An exposed protein strand that mixes charged and oily side chains poses a double problem: a binder must satisfy its backbone hydrogen bonds while accommodating lysine, arginine and glutamate beside methionine and isoleucine. Such a site lies on an FHA domain-containing protein from a Verrucomicrobiales bacterium.

Target: MFFLCIYKGKERMIEVERRQIIIGRPSSSLGHPDLNLQPDKNVSRRHARIFLKDGCYWIEDLGSRLGVLVNGLRVKDPRRVTFGDRILIGRTEVRMVSTELQK

Starting antibody Fv: VH: QVQLVQSGAEVKKPGSSVKVSCRASGGTFSDYAFSWVRQAPGQGLEWMGGIDLEYGTTHYAQKFQGRVTITADASTSTAYMELSSLRSEDTAVYYCARGGAEYYTRNRRGASSLSYWGQGTLVTVSS VL: AIRMTQSPSSVSASVGDRVTITCRASQSIKIFVAWYQQKPGKAPKLLIYSALLLESGVPSRFSGSGSGTDFTLTISSLQPEDFATYYCQQAFSYPITFGPGTKVDIK

Here is the predicted structure of the unmutated complex.
Amino acid sequence: MFFLCIYKGKERMIEVERRQIIIGRPSSSLGHPDLNLQPDKNVSRRHARIFLKDGCYWIEDLGSRLGVLVNGLRVKDPRRVTFGDRILIGRTEVRMVSTELQK
Amino acid sequence: QVQLVQSGAEVKKPGSSVKVSCRASGGTFSDYAFSWVRQAPGQGLEWMGGIDLEYGTTHYAQKFQGRVTITADASTSTAYMELSSLRSEDTAVYYCARGGAEYYTRNRRGASSLSYWGQGTLVTVSS
Amino acid sequence: AIRMTQSPSSVSASVGDRVTITCRASQSIKIFVAWYQQKPGKAPKLLIYSALLLESGVPSRFSGSGSGTDFTLTISSLQPEDFATYYCQQAFSYPITFGPGTKVDIK
């Protein structure tokens, strides 16, 4: 799985190969998240989780300070997320990227 | 808006050196990587090397190792490429380019695309 | 270093034609290919990065596909301003390497 991460205009394409992806910042007590959004200080250490359930990707806010937005809408409960959705975590925009044909 | 402005064309003799400058504007200079790419008349694009200012690393293509030096001056937002021991086959247009999206895995950093390009600097090497 | 090849080396086409350019890497570069357009006397212009992502301001008639070693740039309906040379570039690892180019000429 590839994630396009955009923070203050700088783009990073990050590969993560997991069924469950913890999104956040590193900490000494919790270690590194699967998707590391350093240097964005507005991202919580355990901010959000993306996971595969019933053939669909879902996103969940893990009690973050600033919350999670998908296409401008706040995530309160786990919701579906797909390739191309604009996910805002702190001040970082995150998008899942796929090279597969869209169905 | 990002803009890269290079120094003017140069005519050099074989055995000499050339230093091309690339002044960047429109962004935080030290957050990006800068590459040098040359193109001989009628030929393709040839990457020479680059400097990653965020991580403080420099990379060179093996063909140019030992003849090329790439540096940067953050106080003037300027990248430099110096090519020594010039030969006639070094006649080319020399481009600077700023790195775009960078590739990452958990433990490794890749290269990048080249999002913004300077206008090019013609260097002619002749006797 | 990762070798990049392109096919065809040149193509003659008419306005309105669909043009397909292929790029192959000597090893897997996953999705990390970029495509550039270059006109005579001008710097290259980034069209596509990460195999499929369109650079801002690039017309939607340009598209990219592929992963691993085989990649394609497609121009769905060729316009007069699209006659140029096209290069692929791997962004997977240093040293950066380019394909040899594909010249698209008017028929």

All structures and outcomes here come from computation, and none is measured. Numbering is sequential along each chain, and binder residues are marked VH or VL.

Initially, VH Glu102 and Tyr104 in CDR-H3 pair their backbones with target Glu11, Met13 and Glu15, while CDR-L1 covers target Phe2. Each variant is built on the template, the best design so far.

Versus the starting template, VH Glu102 to Trp with VH Tyr104 to Phe is predicted to bind worse. Backbone pairing survives, but tryptophan replaces a salt bridge to target Lys10 with packing. Phenylalanine still rests on target Arg12 and Ile14, without the hydroxyl. Either change could be responsible.

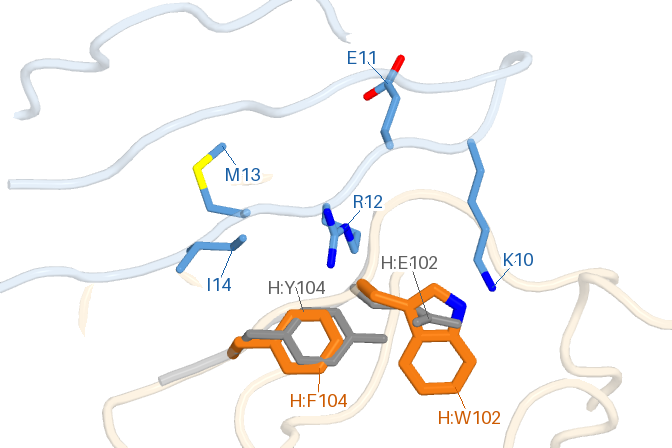
VH Glu102 to Trp and Tyr104 to Phe beside target Lys10 through Ile14, with old side chains gray, new ones orange and target residues blue. Dashes in these pictures mark polar contacts in a single prediction; the discussion ignores those that don't recur across predictions.

With VH Ala101 to Val, Arg106 to Gly and Ser113 to Thr, the Fv is expected to bind far more strongly. Arginine only grazes target Glu15, whereas glycine forms a backbone hydrogen bond with it, plausibly extending the strand pairing. Valine keeps alanine's contact with target Glu11, and VH 113 has no steady contact before or after. Credit cannot be divided, and all three enter the template.

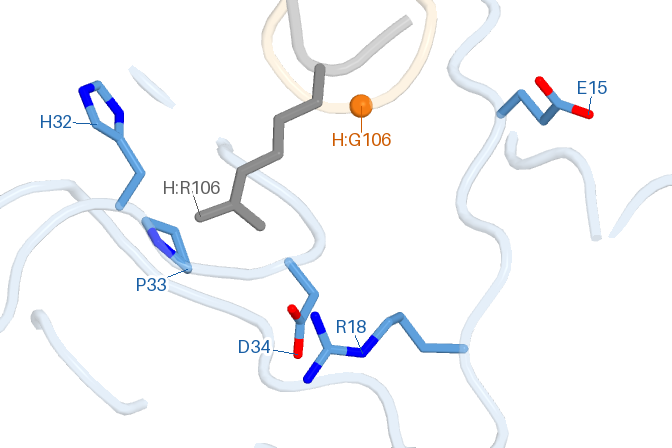
VH Arg106 to Gly near target Glu15, His32 and Pro33.

With VH Tyr32 to Phe, VL Phe32 to His and VL Leu52 to Phe in place, modelled binding roughly matches the template's. VL Phe52 gains packing against target Val97, Thr99 and Gln102, the histidine stays on target Phe2, and VH 32 remains peripheral. Elsewhere, VL Lys30 loses a salt bridge to target Glu17. The template stands.

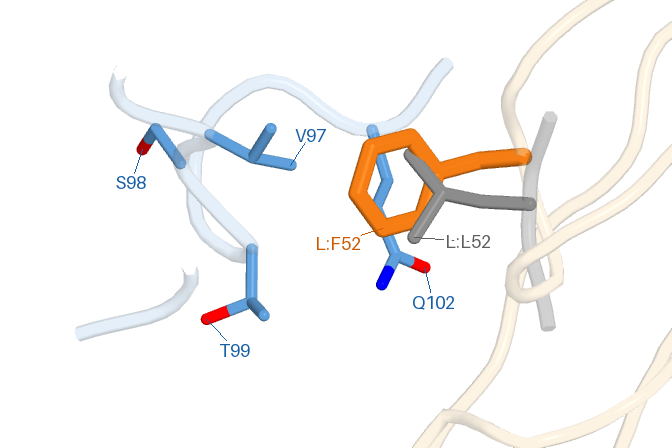
VL Leu52 to Phe near target Val97, Thr99 and Gln102.

Next come VH Val101 to Ala and Glu102 to Pro, which greatly hurt predicted binding. Proline has neither an amide hydrogen nor a charge, consistent with losing the backbone bond to target Glu11 and the salt bridge to target Lys10. Alanine still meets target Glu11, but VH Gly106 loses its backbone bond.

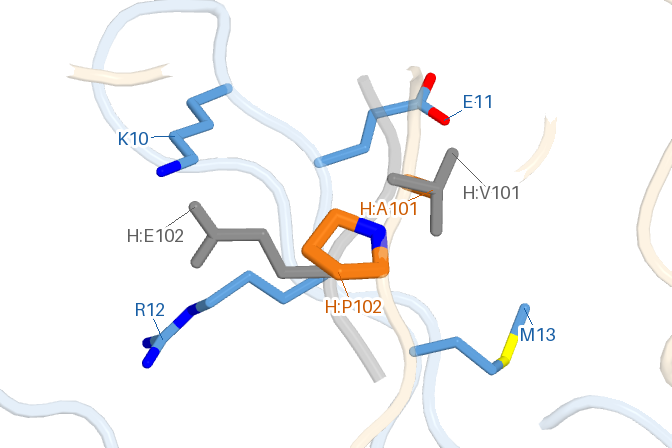
VH Val101 to Ala and Glu102 to Pro beside target Lys10 through Met13.

The computed effect of VH Tyr104 to Phe with VL Ser50 to Arg is greatly reduced engagement. No reliable pose emerges, so the new contacts are unknown. The serine lies near target Met13, where a long, charged arginine may fit poorly.

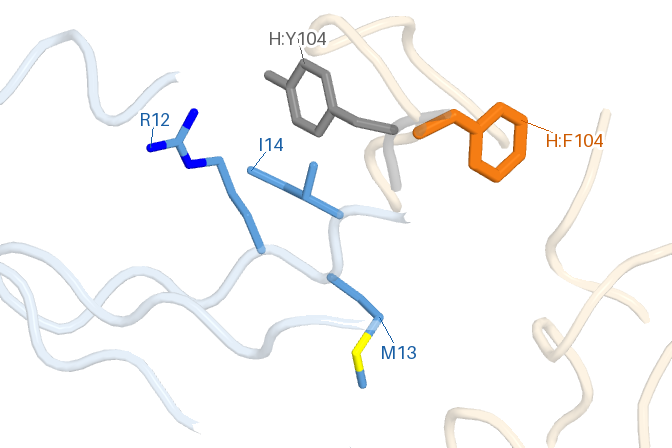
VH Tyr104 to Phe with target Arg12, Met13 and Ile14.

If VH Asp31 to Thr, VH Gly100 to Thr and VL Leu53 to Ser go ahead, the template remains by far the better predicted binder. Beforehand, VH Asp31 makes a backbone hydrogen bond with target Lys10, while the other two skim target Glu11 and Met13. The variant cannot be placed confidently, leaving the cause open.

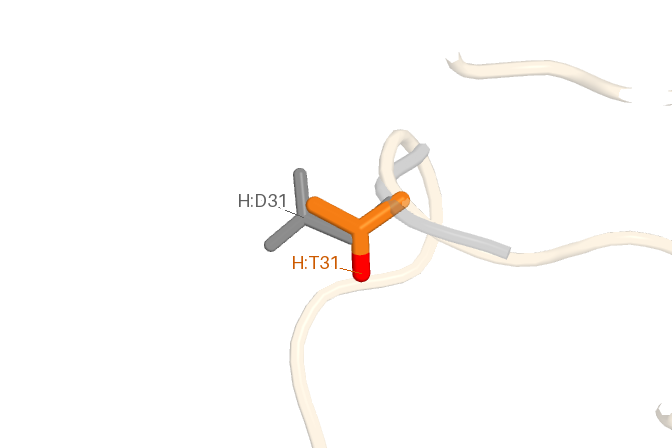
VH Asp31 to Thr, with the variant laid onto the template's pose.

Versus the template, VH Tyr103 to Leu, VH Tyr104 to Glu and VL Lys30 to Asn give far worse predicted binding. Leucine stays on target Met13, and glutamate trades ring packing for a salt bridge with target Arg12. Asparagine forfeits salt bridges to target Glu15 and Glu17 and packing on target Phe2. The pose shifts, and the new charge pair apparently cannot compensate.

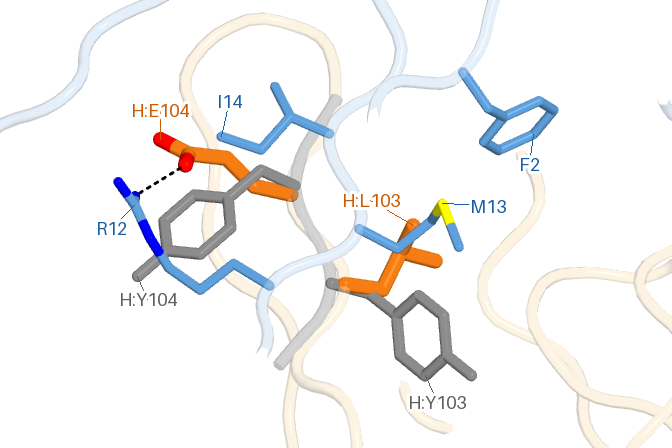
VH Tyr103 to Leu and Tyr104 to Glu near target Arg12, Met13 and Ile14.

Given VH Glu102 to Phe and VL Leu52 to Ser, the Fv is expected to bind about as strongly. Phenylalanine retains the backbone bonds and packing against target Lys10, suggesting that the salt bridge is dispensable. VL 52 stays marginal. Neither substitution is kept.

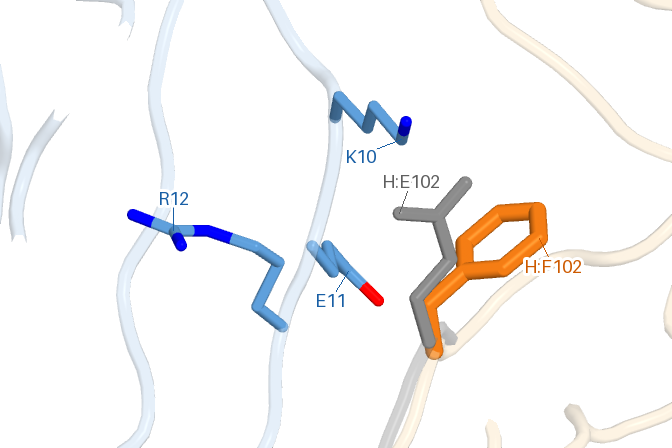
VH Glu102 to Phe beside target Lys10, Glu11 and Arg12.

With VH Glu102 to Thr, Tyr103 to Gln and Tyr104 to Trp in place, modelled engagement is far worse. Threonine gives up target Lys10 and glutamine largely leaves target Met13, while tryptophan keeps tyrosine's contacts. The backbone bonds persist, so pairing alone seems insufficient.

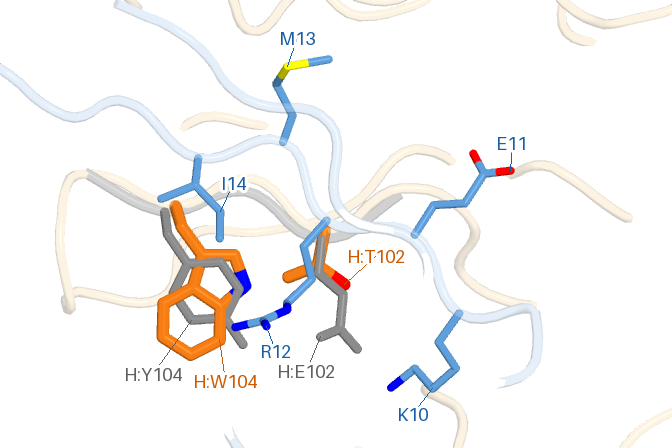
VH Glu102 to Thr and Tyr104 to Trp beside target Lys10 through Ile14.

Consider VH Val101 to Thr, VH Tyr103 to Phe and VL Phe32 to Leu, which sharply weaken predicted binding. They retain packing on target Glu11, Met13 and Phe2 respectively, and threonine adds a hydrogen bond to that glutamate. The contacts do not explain the loss, though burying threonine's hydroxyl might be costly.

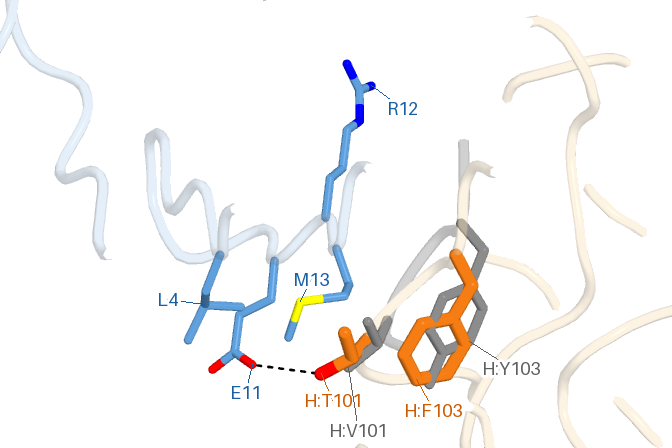
VH Val101 to Thr and Tyr103 to Phe near target Leu4, Glu11 and Met13.

VH Asp31 to Gln with VH Thr105 to Ile leaves computed engagement comparable to the template's. The backbone bond from VH 31 to target Lys10 survives the side-chain change, and VH 105 still only brushes target Glu15. The template is unchanged.

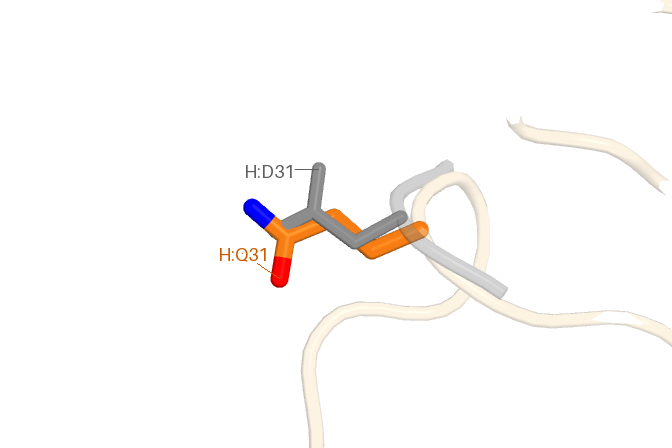
The VH Asp31 to Gln substitution in close-up.

If VH Thr105 to Ile and Gly110 to Leu go ahead, the template is outperformed in predicted binding. Contacts offer no explanation: VH 105 still skims target Glu15, and VH 110 has no steady partner. An effect on loop shape is possible. Both substitutions join the template.

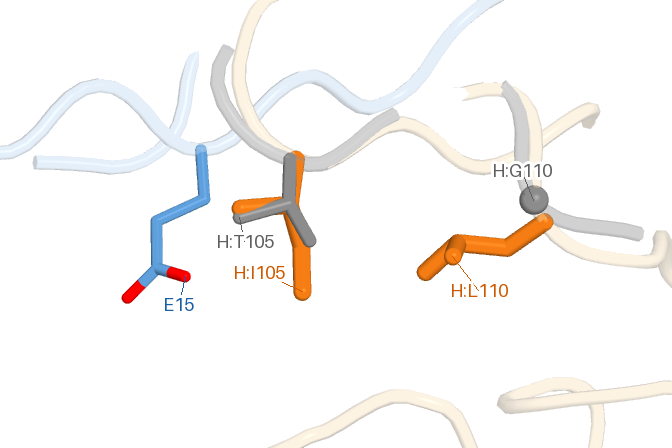
VH Thr105 to Ile and Gly110 to Leu with target Glu15.

Versus this new template, VH Glu102 to Gly, VL Phe32 to Leu and VL Leu53 to Ser yield worse predicted binding. Glycine keeps the backbone bonds but loses the salt bridge to target Lys10 and may loosen the loop. VL Leu32 still covers target Phe2, while serine drops faint contacts with target Met13 and Val97.

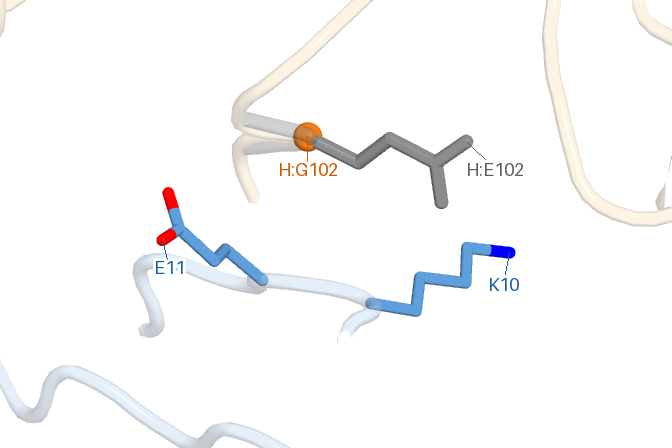
VH Glu102 to Gly beside target Lys10 and Glu11.

With VH Val101 to Glu, VH Asn107 to His and VL Phe32 to Ala, the Fv is expected to bind far less strongly. The new carboxylate sits near target Glu11, probably repelling it, and alanine no longer reaches target Phe2. Histidine keeps packing on target His32 but exchanges a hydrogen bond to target Asn36 for one to the backbone of target Pro33.

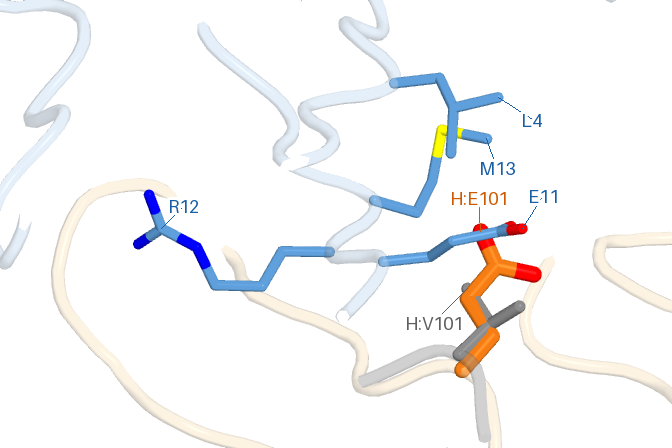
VH Val101 to Glu near target Leu4, Glu11 and Met13.

With VH Glu54 to Gln and VL Ile31 to Leu in place, modelled engagement is about equal. A hydrogen bond replaces the salt bridge to target Lys10, and leucine keeps target Phe2 while adding Thr99. Neither is carried forward.

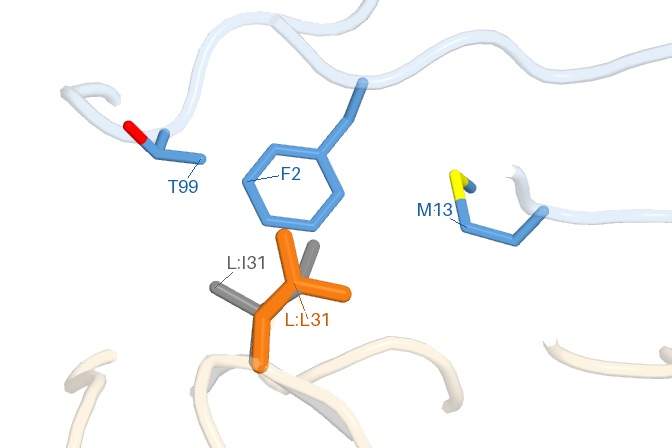
VL Ile31 to Leu near target Phe2, Met13 and Thr99.

Take VH Ile105 to Val with VL Ser50 to Asp, which greatly hurts predicted binding. Valine, like isoleucine, hardly meets target Glu15. Aspartate presses against target Met13, which serine only grazes, and a charge against that nonpolar side chain plausibly pays a desolvation penalty.

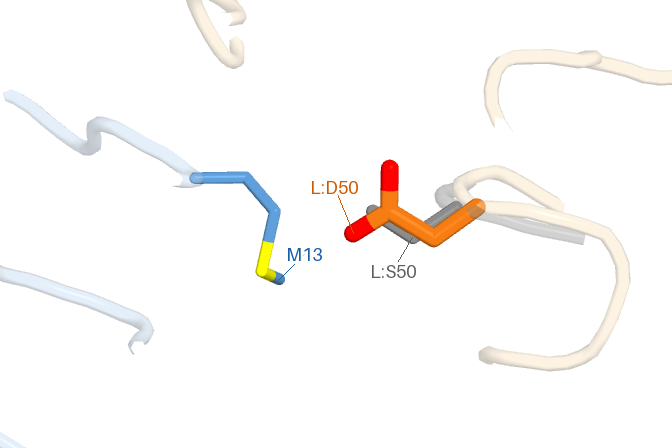
VL Ser50 to Asp beside target Met13.

The computed effect of VH Val101 to Asn with VH Ile105 to His is much reduced engagement. Histidine gains a hydrogen bond to target Glu15 and packing on target Glu17. Asparagine, however, loses valine's packing on target Glu11, which may matter more.

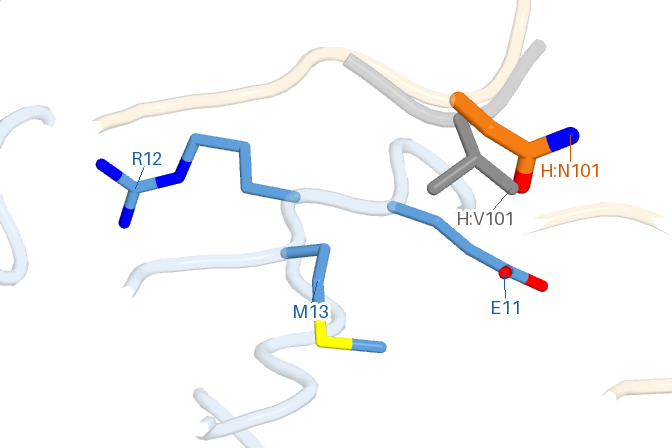
VH Val101 to Asn beside target Glu11, Arg12 and Met13.

If VL Phe32 to Leu and Tyr49 to Phe go ahead, the template is roughly matched in predicted binding and is retained. Leucine still lies against target Phe2, suggesting that a ring is optional there, and framework position VL 49 remains peripheral.

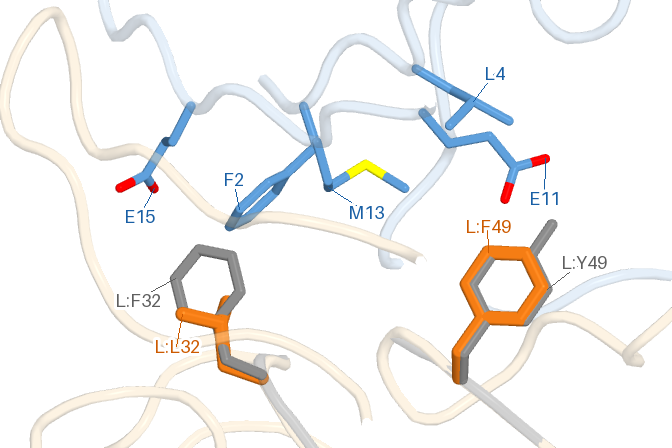
VL Phe32 to Leu and Tyr49 to Phe near target Phe2, Glu11 and Met13.

The best design carries VH Ala101 to Val, Thr105 to Ile, Arg106 to Gly, Gly110 to Leu and Ser113 to Thr, with VL unchanged. Its interface is confidently modelled, and its predicted binding is far better than the start's.

Final sequence: VH: QVQLVQSGAEVKKPGSSVKVSCRASGGTFSDYAFSWVRQAPGQGLEWMGGIDLEYGTTHYAQKFQGRVTITADASTSTAYMELSSLRSEDTAVYYCARGGVEYYIGNRRLASTLSYWGQGTLVTVSS VL: AIRMTQSPSSVSASVGDRVTITCRASQSIKIFVAWYQQKPGKAPKLLIYSALLLESGVPSRFSGSGSGTDFTLTISSLQPEDFATYYCQQAFSYPITFGPGTKVDIK

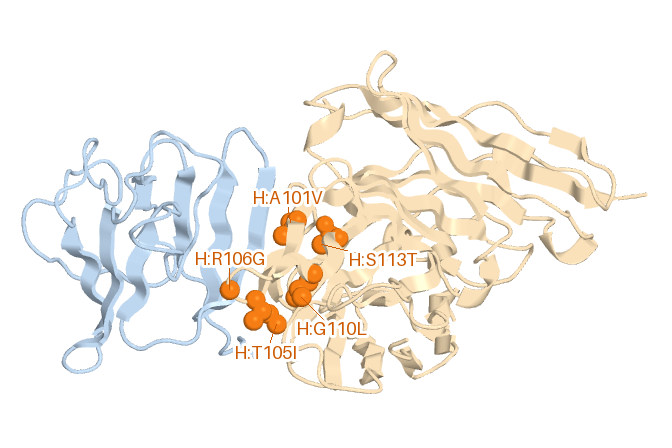
The final complex, with the target pale blue, the binder pale orange and substituted side chains as orange spheres.

The predictions favor a CDR-H3 whose backbone pairs with target Glu11, Met13 and Glu15 through VH 102, 104 and Gly106. Side-chain preferences are inferred from grouped substitutions: compact, nonpolar valine at VH 101, glutamate or phenylalanine against target Lys10 at VH 102, and tyrosines at VH 103 and 104 over target Met13, Arg12 and Ile14. In VL, they favor Lys30 beside target Glu15, and side chains at 31 and 32 large enough to cover target Phe2.

They disfavor proline at VH 102, polar or acidic residues at VH 101, and either charge at VL 50 near target Met13. An added hydrogen bond or salt bridge does not reliably improve predicted binding, particularly when packing or backbone pairing is lost alongside it.